User: The target is the DUF4406 domain-containing protein from Collinsella sp. AF31-11.

Target sequence: MKKAMISQPMAGKTDEEIVEDRERAVAALTAMGYEVVNTYFSDKWYSDEAMKGRGVVQVPLCYLAKSLENMSLCHAAYFVKGWEDARGCRIEHEAAEAYGLEVIHE

Starting nanobody, numbered sequentially: DVQLVESGGGLVNPGGSLRLSCAASGRTSSDYATGWFRQAPGKEREFVVAIYSNGRTKDAVSLEGRFTISRDNAKNTVYLQINSLRPEDTAVYYCASGLDDAGPFANRDLLWQYWGQGTLVTVSS

Reply: All structures here are modelled, so every effect on binding is a prediction rather than a measurement.

User: What do Y52E in CDR2 and L111R in CDR3 do?

Reply: The modelled interaction stays about as strong. Y52 packs against the target's A11 and G12 and hydrogen-bonds to its K13 backbone, whereas glutamate only grazes A11. R111 reaches further than leucine, packing on target M10, A11 and I18 and hydrogen-bonding to the M10 backbone. Gains may offset losses, though the pose also shifts. The starting design remains the parent.

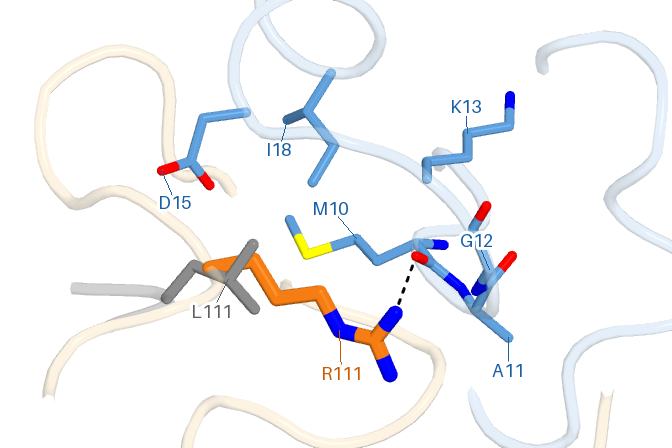
L111R beside target M10, A11, D15 and I18, with the old side chain gray, the new one orange and target residues blue. These views use one predicted model apiece and draw its polar contacts as dashes; a bond that most other predictions lack is treated as absent in the text.

User: How about G103Y, F105N and R108S in CDR3?

Reply: They are predicted to destabilize the complex, and the mutant has no reliable pose. G103 lies close to target M10, S67 and E92, where tyrosine may not fit. The arginine that packs on target D15 and V19 also goes, so the cause is uncertain. The parent stays.

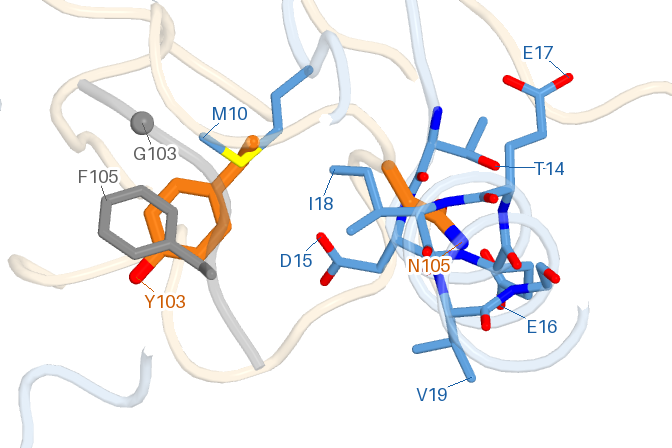
G103Y and F105N overlaid on the parent's pose, near target M10, D15 and I18.

User: What about K58R in CDR2, with L99E and Y114R in CDR3?

Reply: The modelled interaction gets much stronger, and this mutant becomes the parent. R58 keeps lysine's salt bridge to target E17 and adds a hydrogen bond to the G12 backbone. R114 replaces tyrosine's hydrogen bond to target D48 with a salt bridge. E99 still packs on target Y63, trading P60 for V59. Arginine plausibly suits both acidic sites, but no mutation is isolated.

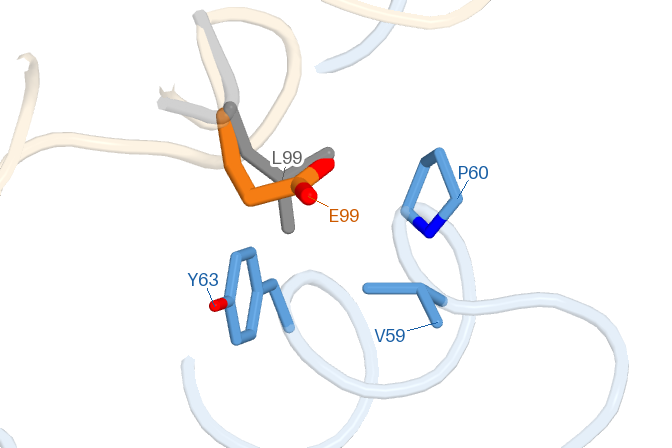
L99E beside target V59, P60 and Y63.

User: And A106M with L110G, both in CDR3?

Reply: This pair is predicted to stabilize the complex. Alanine only brushes the target around R22, while the longer methionine packs against that arginine. L110 has no persistent contact in the parent, so glycine probably sacrifices little. Either could contribute, and both carry forward into the new parent.

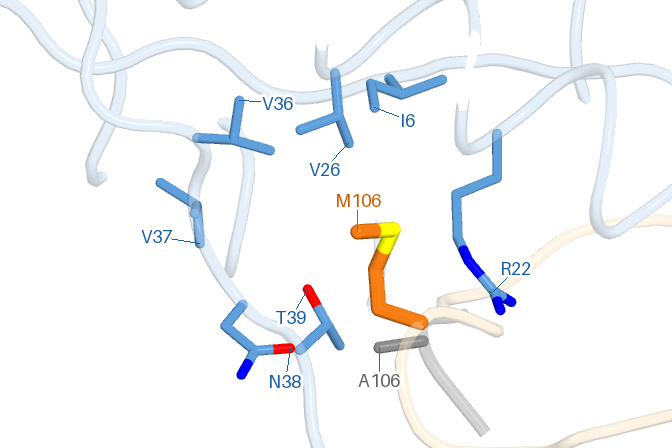
A106M near target R22, N38 and T39.

User: What happens with A102V, P104Y and L111T in CDR3?

Reply: The modelled interaction gets much weaker, with no dependable pose. In the parent, A102 rests on target L64 and G88, P104 nestles among T39, F41, K66 and S67, and L111 packs on M10. Larger residues at 102 and 104 may crowd a close fit. The parent is kept.

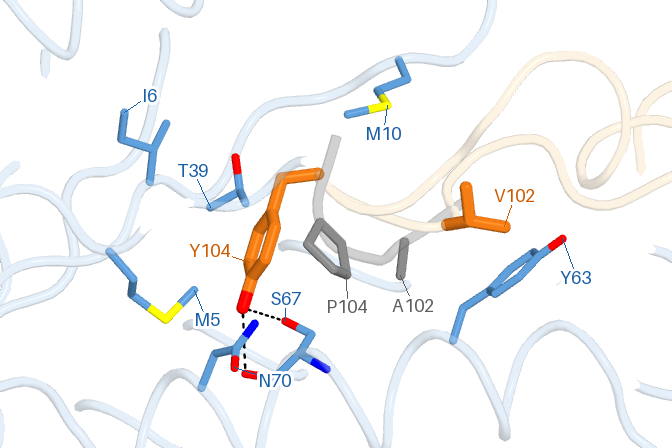
P104Y and A102V near target T39, Y63 and S67.

User: And the CDR3 pair D100E and G103R?

Reply: Strong destabilization is predicted, and the pose is uncertain. D100 packs on target M10 and A11, with a hydrogen bond between its backbone and A11's. Lengthening it could disturb that pairing, and arginine may overfill the space at 103. Neither is adopted.

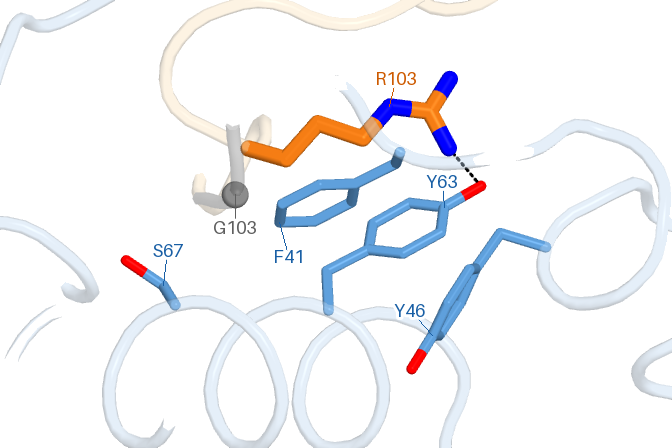
G103R near target F41, Y63 and S67.

User: What if CDR3 takes E99V and D101L?

Reply: The modelled interaction becomes far weaker. V99 packs on target P60 and Y63, and L101 on P60 and R87, but leucine cannot keep aspartate's salt bridge to R87. The added hydrophobic contact apparently fails to compensate, so the parent stands.

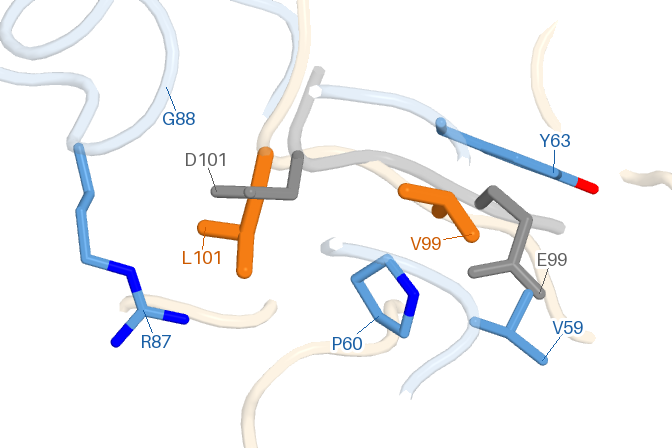
D101L and E99V beside target P60, Y63 and R87.

User: How do R58K and D101G fare?

Reply: They are predicted to destabilize the complex severely, leaving no trustworthy pose. Glycine removes the charge that pairs with target R87, and lysine may lose arginine's hydrogen bond to target G12. The starting design does dock with K58, which casts suspicion on D101G without proving it. The parent stays.

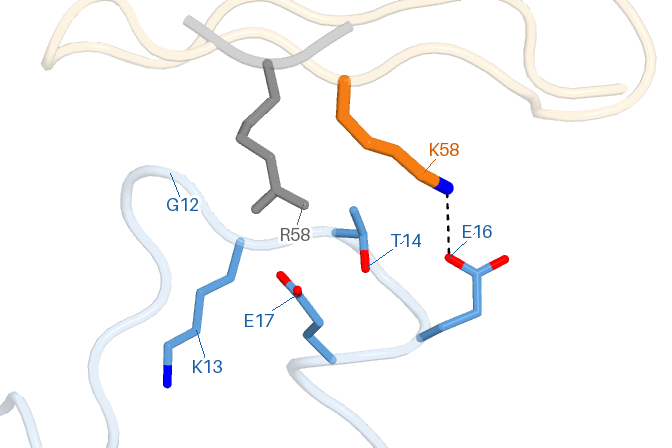
R58K near target G12, T14 and E17.

User: What about F105Y, R108N and G110P in CDR3?

Reply: The modelled interaction weakens sharply, and placement is unreliable. F105 packs on target I18, where an added hydroxyl may be unwelcome. R108 and G110 now have little contact, though proline could restrict the loop's shape. None is retained.

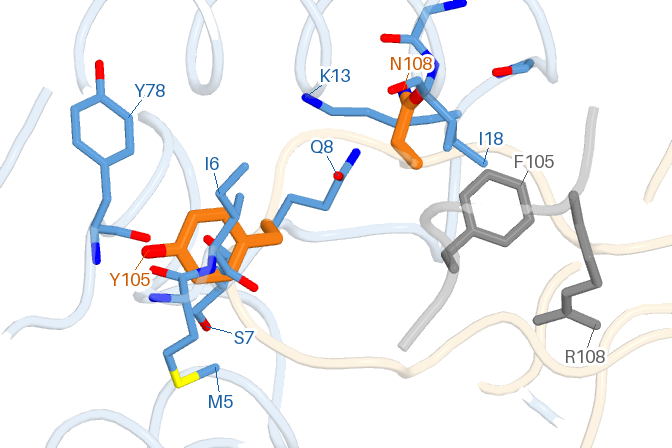
F105Y and R108N overlaid on the parent's pose, near target Q8, E17 and I18.

User: And Y52S with G103Y?

Reply: A large destabilization is predicted, without a credible pose. Serine lacks the ring that lies along the target's A11–K13 loop, and tyrosine again adds bulk at 103, near target S67 and E92. Either could be responsible. The parent is unchanged.

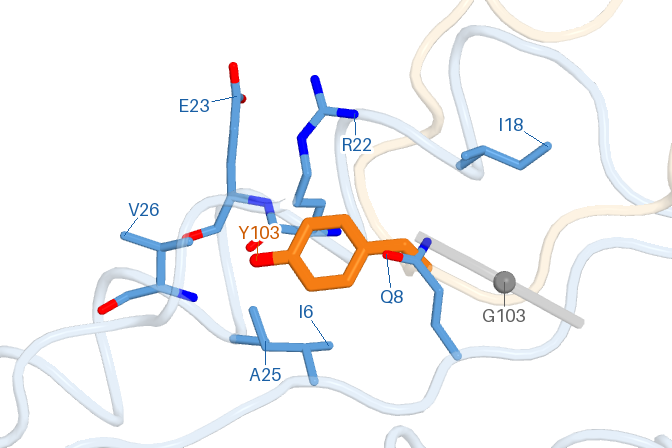
G103Y overlaid on the parent's pose, near target Q8, I18 and R22.

User: What do Y52D and F105M do?

Reply: The modelled interaction gets much weaker, with no settled pose. The binder gives up aromatic rings that pack on the target's A11–K13 loop and I18. Since Y52E is tolerated alongside L111R in the starting design, an acid at 52 may not be the whole explanation. The parent stays.

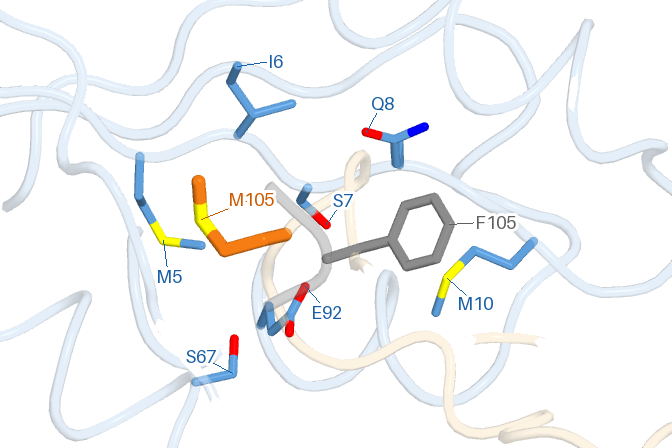
F105M overlaid on the parent's pose, near target Q8, M10 and S67.

User: How about N54S in CDR2, with E99D and R114M?

Reply: These are predicted to destabilize the complex greatly, and the pose is in doubt. Methionine cannot form R114's salt bridge with target D48, while the shorter residues at 54 and 99 may fall short of target A11 and Y63. All are dropped.

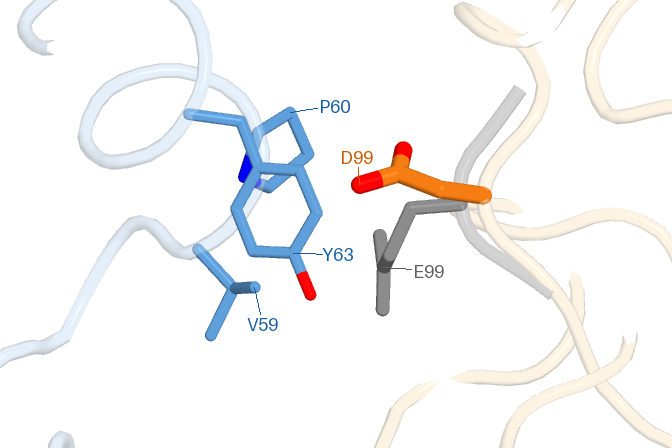
E99D overlaid on the parent's pose, near target V59, P60 and Y63.

User: And Y52V, A102G and R108L?

Reply: The modelled interaction is far weaker, and no convincing pose emerges. Valine cannot supply tyrosine's side-chain hydrogen bond to target K13, and glycine removes the methyl group beside target L64 and G88. R108 has no lasting contact to lose. The parent holds.

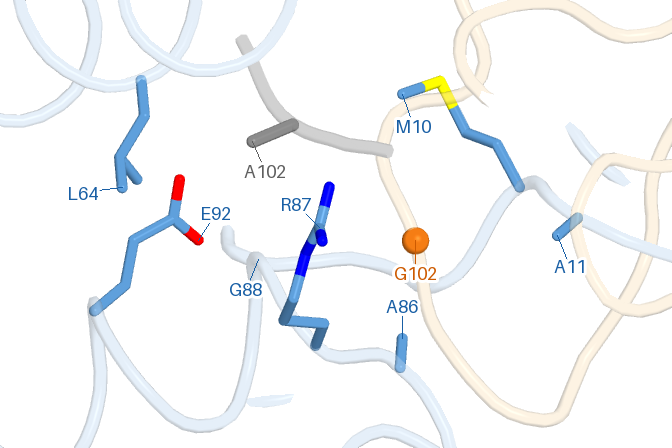
A102G overlaid on the parent's pose, near target L64, R87 and G88.

User: What about R58F with R108K?

Reply: The prediction is a heavily destabilized complex with an unreliable pose. Phenylalanine offers neither a charge for target E17 nor a hydrogen-bond donor for the G12 backbone. That seems likelier to matter than the conservative change at 108. The parent remains.

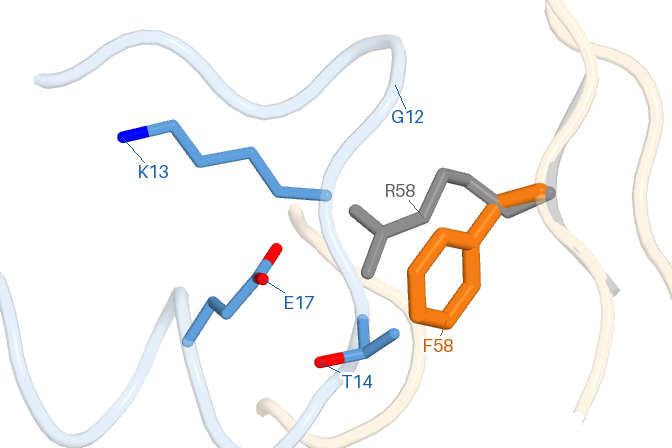
R58F overlaid on the parent's pose, near target G12, T14 and E17.

User: What happens with E99F, G103Q and R114N?

Reply: The modelled interaction weakens greatly. F99 packs on target P60 and Y63, but Q103 makes only glancing contacts, and N114 loses the salt bridge to target D48. The pose shifts, and the binder's Q113 loses its hydrogen bond to Y63. These losses probably outweigh the new packing, and the parent stays.

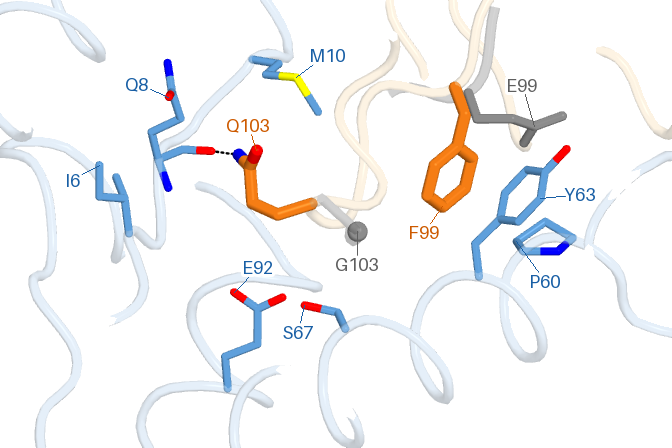
G103Q and E99F near target P60, Y63, S67 and E92.

User: And Y52F with E99L and N107K?

Reply: They are predicted to destabilize the complex substantially. F52 still packs on target A11 and G12 but, lacking the hydroxyl, loses the K13 hydrogen bond. L99 leaves target Y63 for P60 and R87, and K107 in CDR3 trades packing on target Y40 for a salt bridge with D43. The pose shifts, breaking binder D100's backbone bond to A11. The parent is kept.

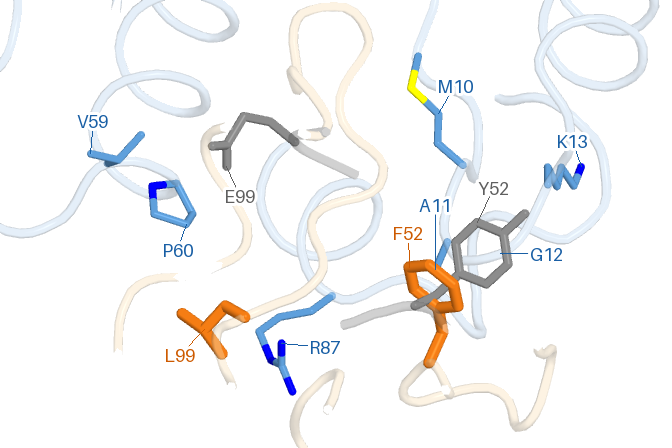
Y52F and E99L near target A11, K13, P60 and R87.

User: What about N54M, P104T and N107W?

Reply: The modelled interaction gets weaker. W107 spreads over target M10, I18, V19 and Y40, but M54 loses contact with A11. T104 exchanges proline's packing on target T39, F41, K66 and S67 for a backbone hydrogen bond to E92. Tryptophan's extra contact apparently does not cover these losses, so the parent stays.

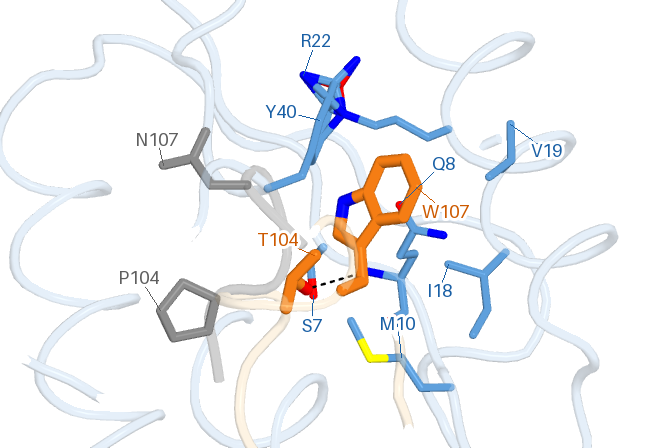
P104T and N107W near target M10, I18, V19 and Y40, with the parent overlaid on the new pose.

User: Which design is best overall?

Reply: The one carrying K58R, L99E, A106M, L110G and Y114R. Its modelled interaction is much stronger than the starting design's, and its interface is confidently predicted.

Final sequence: DVQLVESGGGLVNPGGSLRLSCAASGRTSSDYATGWFRQAPGKEREFVVAIYSNGRTRDAVSLEGRFTISRDNAKNTVYLQINSLRPEDTAVYYCASGEDDAGPFMNRDGLWQRWGQGTLVTVSS

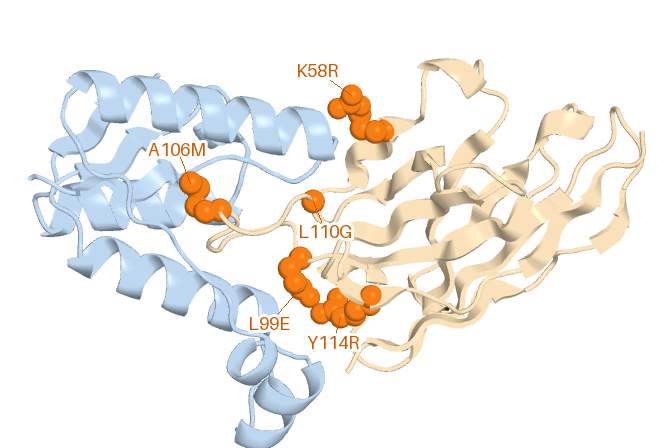
The final complex, with the target pale blue, the binder pale orange and the mutated side chains as orange spheres.

User: What does this target want from a binder?

Reply: The predictions favor complementary charges around a closely fitted CDR3: binder R58 for target E17, R114 for D48 and D101 for R87. Along the target's M10–K13 loop, they favor tyrosine at binder position 52 and backbone pairing through D100. Within CDR3 they favor compact A102, G103 and P104, glutamate at 99 against target Y63, and hydrophobic F105 and M106 against target I18 and R22.

They disfavor removing those salt bridges, enlarging positions 102–104, or giving up polar contacts for hydrophobic bulk. Every mutant combines several mutations, so each single-position preference remains an inference.